User: What surface of the target, a phage protein, does this nanobody cover?

Target: MTDYKQRFIEEYKQLKDRVQKLQRTLDRHHAGTLGFTPDCPIELLSKQLLTMIDYKNILEERAEIEHIELAH

Starting nanobody: QVQLVESGGGLVQAGGSLRLSCAVSGRIFSNSLIGWFRQAPGKEREFVATINSGGSFRLYADSVKGRFTISRDTAKNMVFLQMNSLKIEDTALYYCAVLDRSNIPRITKPEKYEYWGQGTQVTVSS

Advisor: A helical face, running from target Gln23, Asp27 and His30 across hydrophobic Leu49, Leu50 and Ile53 to Asp54. The binder meets it with CDR2, CDR3 and some framework. All structures and outcomes here are computed, with no laboratory measurement behind them. Numbering is sequential along each chain, not by an antibody scheme, and every change is in the binder.

User: Ser56 in CDR2 grazes target Gln23 and Ile53, while Ile104 in CDR3 has no steady contact. Is p.Ser56Glu/p.Ile104Gly predicted to bind more strongly?

Advisor: Yes, it appears to, and becomes the parent sequence. Glu56 packs on target Ile53 and forms a salt bridge with target Lys56, while Gly104 makes no lasting contact. The charge pair probably outweighs contacts lost by binder Phe57 and Lys65, though neither change is tested alone.

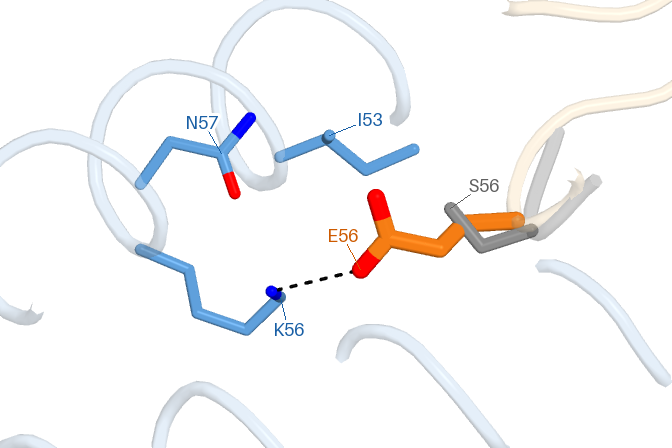
Close-up of p.Ser56Glu by target Ile53, Lys56 and Asn57, with the old side chain gray, the new orange and target residues blue. In every panel, a dashed line is a polar contact in that particular model; only those that persist from model to model count as bonds in the text.

User: Glu56 has that bridge, and Arg58 in CDR2 bridges to target Asp27, packs on target Gln23 and hydrogen-bonds to it through the backbone. Is p.Glu56Arg/p.Arg58Leu a help, a hindrance or neither?

Advisor: A large predicted hindrance, with no reliable binding pose. Both salt bridges are presumably forfeited, and Arg56 would bring positive charge toward target Lys56.

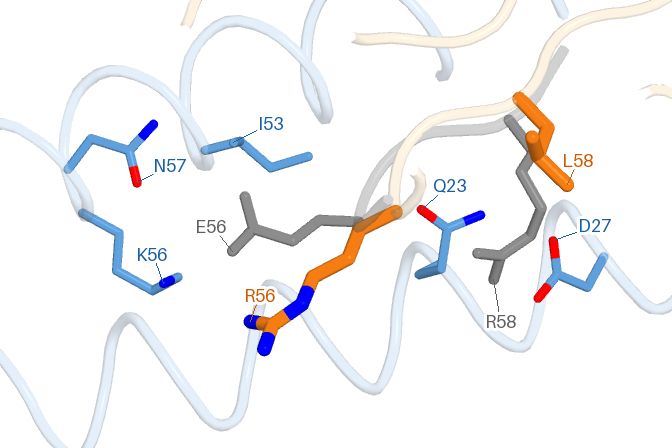
The p.Glu56Arg/p.Arg58Leu changes near target Gln23, Asp27, Ile53 and Lys56.

User: At the same two bridging positions, does p.Glu56Trp/p.Arg58Lys bring stronger binding than the parent sequence?

Advisor: No, predicted binding weakens greatly, and the placement is again uncertain. Tryptophan is bulky and uncharged, while lysine keeps arginine's charge without its broad hydrogen-bonding tip. Either could be responsible.

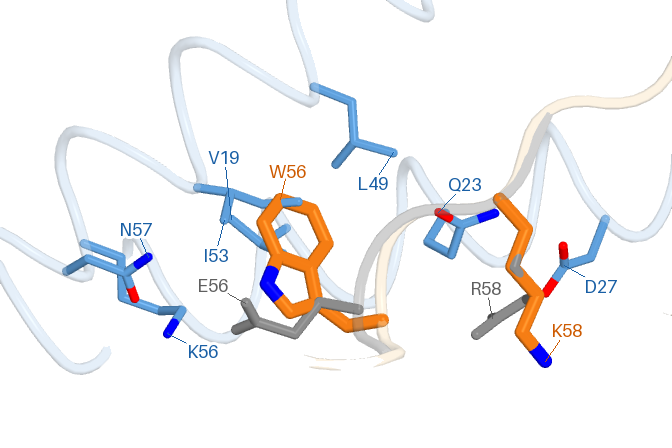
The p.Glu56Trp/p.Arg58Lys mutant laid onto the earlier pose, near target Gln23, Asp27, Ile53 and Lys56.

User: Asn103 in CDR3 has no steady target contact. Is p.Asn103Thr expected to bind more strongly?

Advisor: No, it appears comparable, so Asn103 stays. Threonine only brushes target Asp54, probably too lightly to matter.

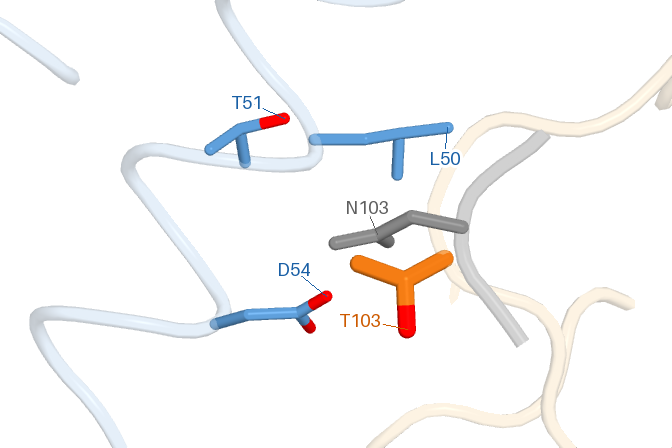
The p.Asn103Thr change near target Leu50, Thr51 and Asp54.

User: Pro105 in CDR3 also lacks a steady contact. What is your verdict on p.Pro105Leu?

Advisor: Neither help nor hindrance in the prediction, and it is not kept. Leu105 packs on target Lys47, but binder Arg101 loses its contacts with target Leu50 and Asp54. Gain and loss may cancel.

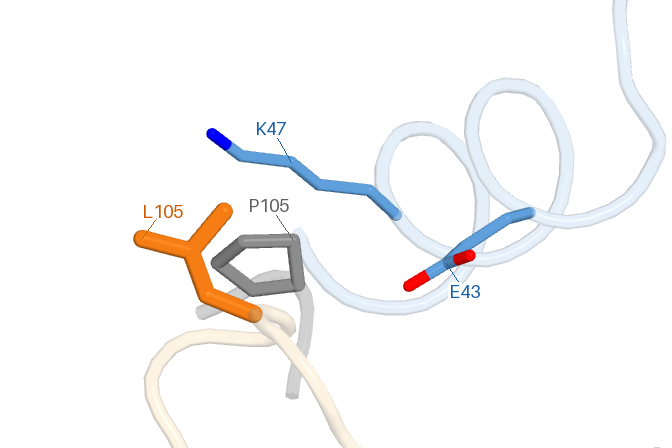
The p.Pro105Leu change near target Glu43 and Lys47.

User: Asn52 in CDR2 grazes target Ile53. Arg101 in CDR3 packs on target Leu50 and bridges to target Asp54. Does p.Asn52Gly/p.Arg101Tyr strengthen binding?

Advisor: No, predicted binding weakens, and no dependable pose emerges. Tyrosine cannot form the salt bridge and glycine may loosen CDR2, but their effects cannot be separated.

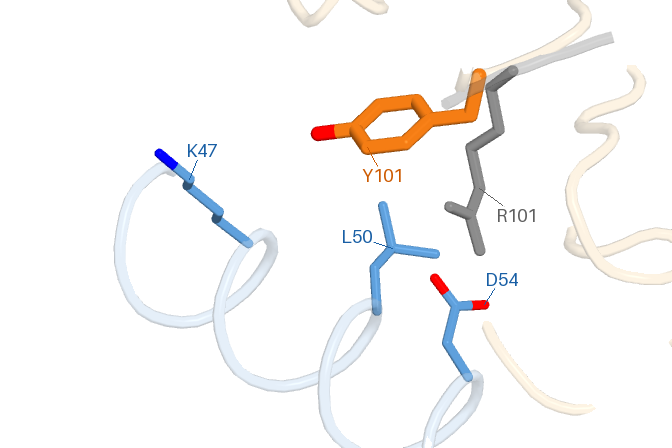
The p.Arg101Tyr change, with the mutant laid onto the earlier pose, near target Lys47, Leu50 and Asp54.

User: Ser30 in CDR1 makes no steady contact. Is p.Ser30Lys predicted to bind more strongly?

Advisor: Yes, it appears stronger and becomes the parent sequence. Lys30 packs on target Asn57 and bridges to target Glu60, and binder Lys65 regains contact with target His29. Lysine's length and charge likely let it reach an acid that serine cannot.

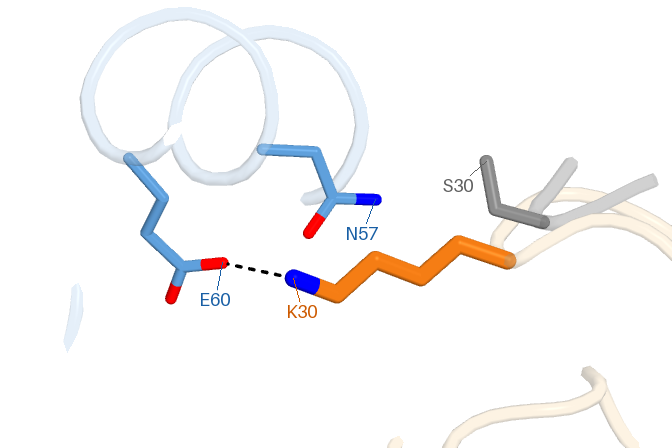
The p.Ser30Lys change near target Asn57 and Glu60.

User: Glu56 contacts target Ile53 and Lys56, and Ile107 in CDR3 packs on target Leu50. Does p.Glu56Tyr/p.Ile107Leu help or hinder?

Advisor: It is a predicted hindrance. Tyr56 packs on the same two residues, and Leu107 still meets target Leu50. The missing salt bridge is the likeliest cause, although leucine's different shape may contribute.

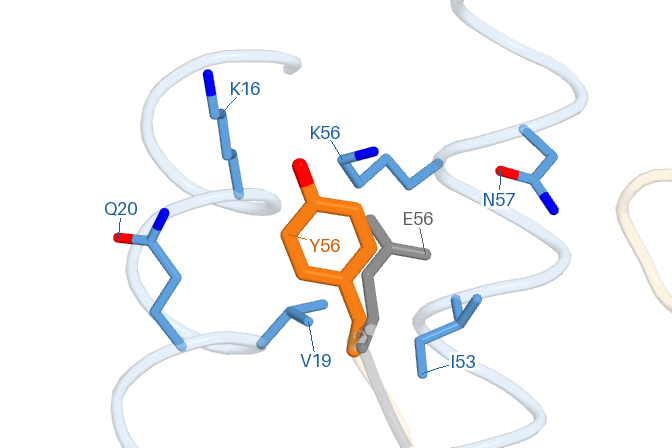
The p.Glu56Tyr change near target Ile53, Lys56 and Asn57.

User: Leu33 in CDR1 grazes target Leu50, and Phe57 in CDR2 rests on target Ser46, Leu49 and Leu50. Does p.Leu33Phe/p.Phe57Leu bring stronger binding?

Advisor: No, modelled binding weakens. Phe33 packs on target Leu50, while Leu57 keeps target Leu49 and Leu50 and trades Ser46 for Ile53. Leucine may cover this patch less well than a flat ring, or Phe33 may crowd it.

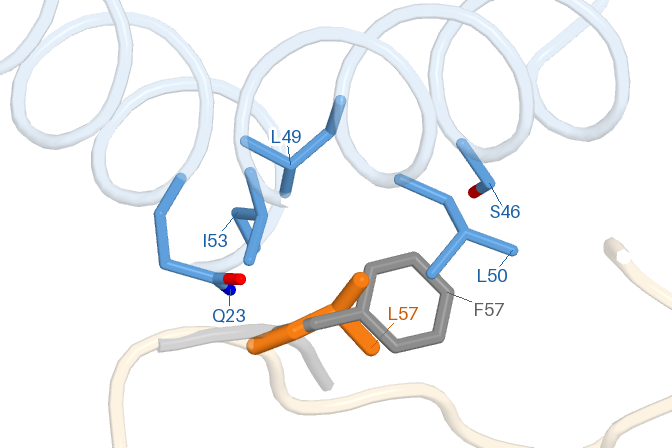
The p.Phe57Leu change near target Ser46, Leu49, Leu50 and Ile53.

User: Arg58 holds target Gln23 and Asp27. Is p.Arg58Ile alone predicted to bind more strongly?

Advisor: No, it appears far weaker, without a trustworthy pose. This single change shows how much the prediction depends on Arg58. Isoleucine's short, nonpolar side chain presumably offers nothing to either polar partner.

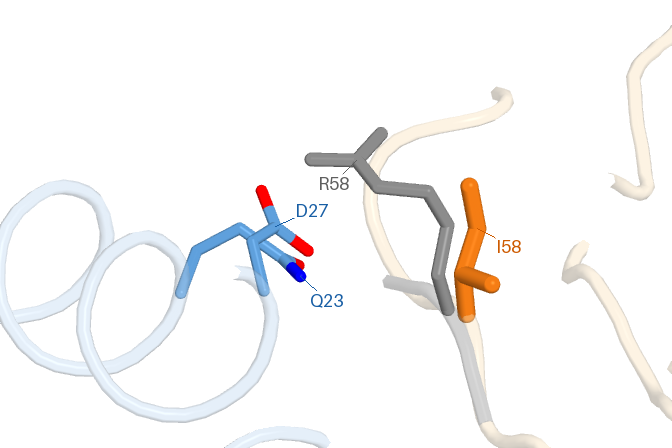
The p.Arg58Ile change near target Gln23 and Asp27.

User: Asn31 in CDR1 lightly touches target Asp54. What is your verdict on p.Asn31Phe?

Advisor: A large predicted hindrance. Phe31 packs on target Asp54, so there is more contact, but a hydrophobic ring may shield that acid from water without offering it a hydrogen bond.

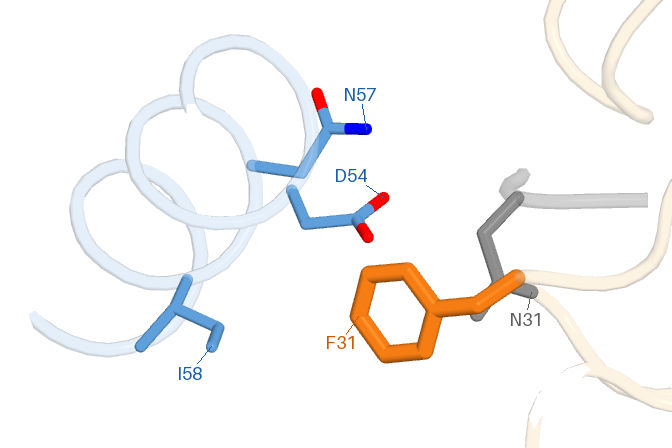
The p.Asn31Phe change near target Asp54, Asn57 and Ile58.

User: With Arg58 on target Gln23 and Asp27, and Ile107 on target Leu50, does p.Arg58Thr/p.Ile107Val strengthen binding?

Advisor: No, predicted binding weakens. Thr58 hydrogen-bonds to both of arginine's partners and binder Phe57 gains a backbone bond to target Gln23, but the salt bridge is gone. The shorter Val107 only skims target Leu50. Both losses may count.

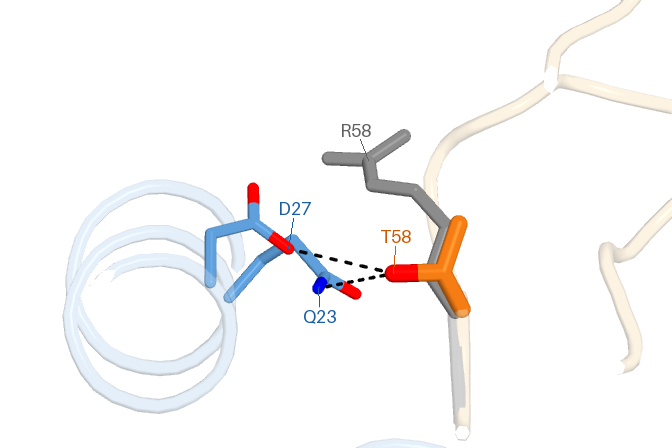
The p.Arg58Thr change near target Gln23 and Asp27.

User: Lys30 lies on target Asn57 and bridges to target Glu60. Is p.Lys30Asn expected to bind more strongly?

Advisor: No, it appears weaker. Asn30 just grazes target Asn57, the bridge disappears, and binder Lys65 leaves target His29. Like serine, asparagine is probably too short and lacks the needed charge.

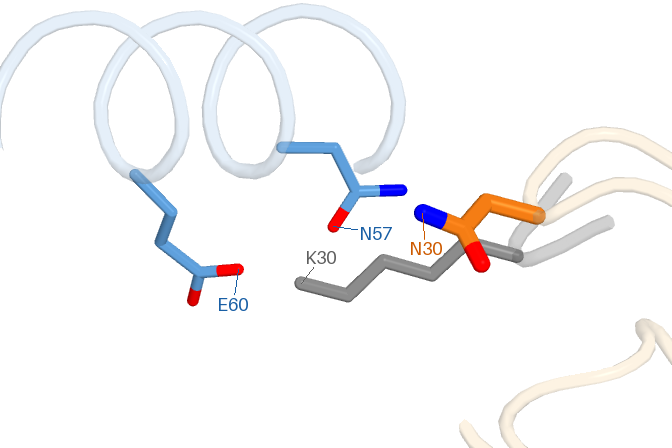
The p.Lys30Asn change near target Asn57 and Glu60.

User: Leu33 skims target Leu50, and Arg58 engages target Gln23 and Asp27. Is p.Leu33Ile/p.Arg58Lys a help, a hindrance or neither?

Advisor: A hindrance, as modelled. Ile33 touches as lightly as leucine, while Lys58 keeps only the backbone bond to target Gln23. That suggests arginine's reach and shape matter beyond its charge, though Ile33 may share the cost.

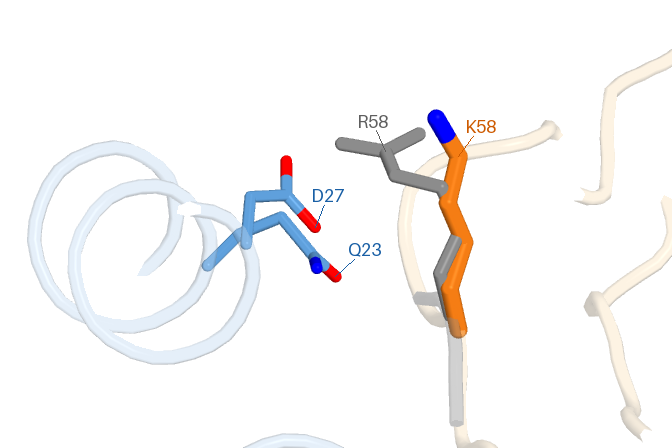
The p.Arg58Lys change near target Gln23 and Asp27.

User: Asn52 sits lightly against target Ile53, near Arg58 with its bridge to target Asp27. Does p.Asn52Phe/p.Arg58His bring stronger binding?

Advisor: No, computed binding weakens greatly, and the pose is unresolved. Histidine is shorter than arginine and mostly neutral, so it probably cannot keep the bridge. Phe52 may also be too bulky.

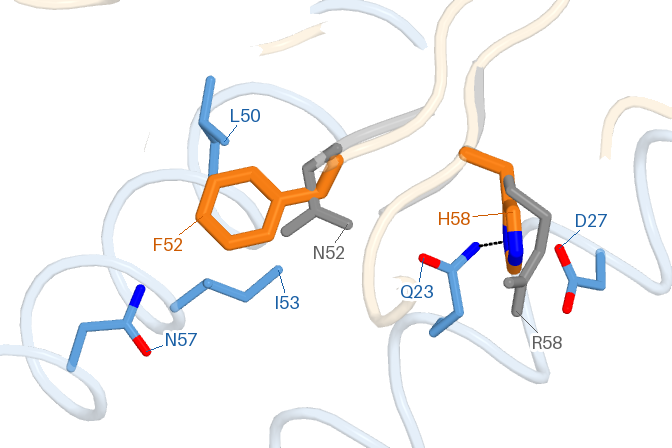
The p.Asn52Phe/p.Arg58His changes near target Gln23, Asp27, Leu50 and Ile53.

User: Gly104 has no steady contact, and Pro105 now brushes target Lys47. Is p.Gly104Pro/p.Pro105Leu predicted to bind more strongly?

Advisor: Yes, far more strongly, and it becomes the parent sequence. Pro104 packs on target Lys47 and Leu50, Leu105 on target Lys47, and binder Leu59 gains contact with target Ser46. Proline may stiffen CDR3 against the helix. Since p.Pro105Leu alone makes little difference in an earlier parent sequence, the gain probably needs Pro104, alone or in partnership.

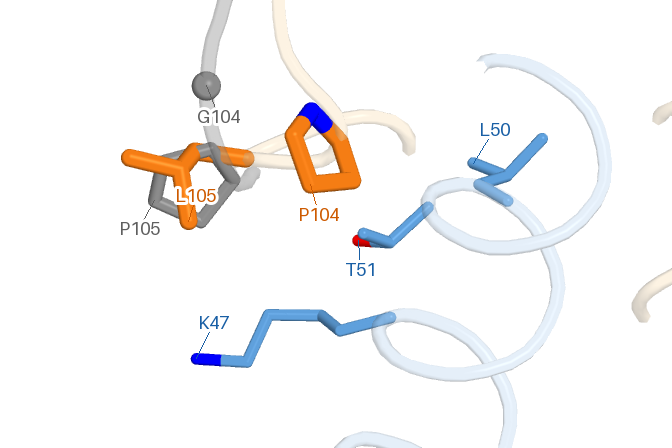
The p.Gly104Pro/p.Pro105Leu changes, with the old binder laid onto the new pose, near target Lys47, Leu50 and Thr51.

User: Asn103 still has no steady contact in this altered loop. What is your verdict on p.Asn103Thr here?

Advisor: No real predicted difference, so Asn103 stays. Threonine makes no lasting contact either, suggesting that this position contributes little.

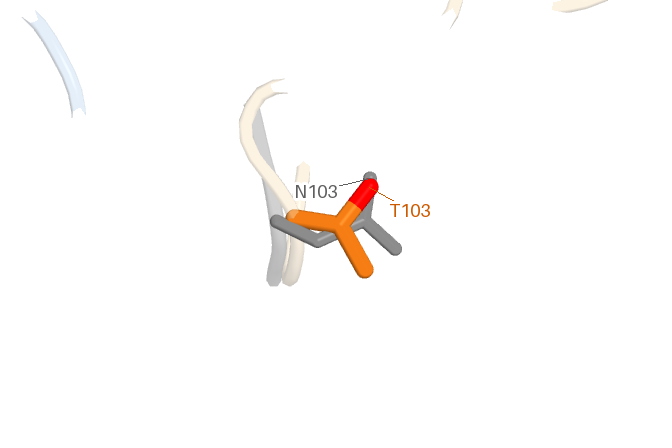
Close-up of p.Asn103Thr, with no target residue near enough to draw.

User: Leu33 only grazes target Leu50. Does p.Leu33Tyr strengthen binding?

Advisor: No, predicted binding weakens greatly. Tyr33 packs on target Leu50 and binder Phe57 reaches target Ile53, but binder Arg101 loses target Leu50 and Asp54, and binder Leu59 loses target Ser46. Binder Asp62 also nears the like-charged target Glu43. The ring probably crowds its neighbors and shifts the interface.

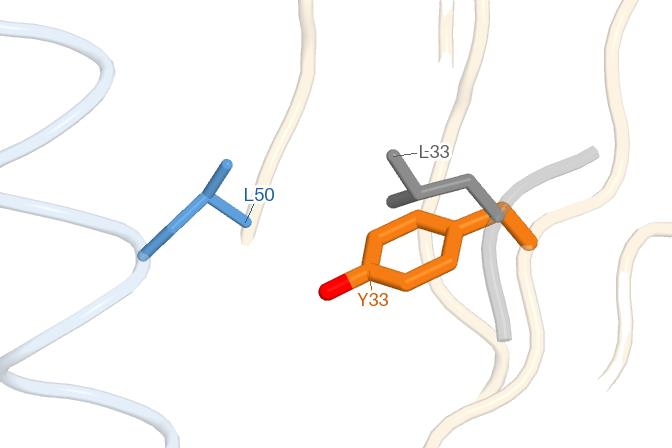
The p.Leu33Tyr change beside target Leu50.

User: Which design comes out best overall?

Advisor: The one carrying p.Ser30Lys/p.Ser56Glu/p.Ile104Pro/p.Pro105Leu. It is predicted to bind far better than the start, with moderate confidence in its interface.

Its sequence: QVQLVESGGGLVQAGGSLRLSCAVSGRIFKNSLIGWFRQAPGKEREFVATINSGGEFRLYADSVKGRFTISRDTAKNMVFLQMNSLKIEDTALYYCAVLDRSNPLRITKPEKYEYWGQGTQVTVSS

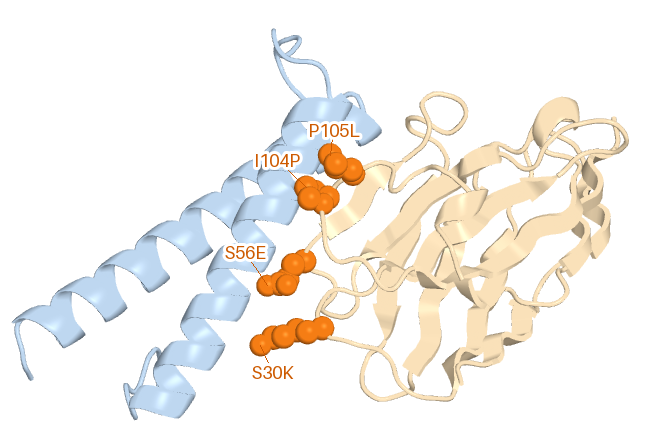
The whole final complex, with the target pale blue, the binder pale orange and side chains that differ from the start as orange spheres.

User: What does this target want from a binder?

Advisor: The predictions favor a hydrophobic center ringed by matched charges. Binder Phe57, Pro104 and Ile107 gather on target Leu50, with Leu105 on target Lys47 and Leu59 on target Ser46. Around them, binder Arg58 pairs with target Asp27, Glu56 with target Lys56, Lys30 with target Glu60, and Arg101 with target Asp54. Binder framework residues Tyr60, Lys65, Gly66 and Phe68 hold target His30, though no mutant tests them.

The predictions argue against replacing Arg58, even with lysine, and against removing the charges at binder positions 30 and 56. They also disfavor aromatic rings at binder positions 31 and 33, where added contact comes with weaker modelled binding.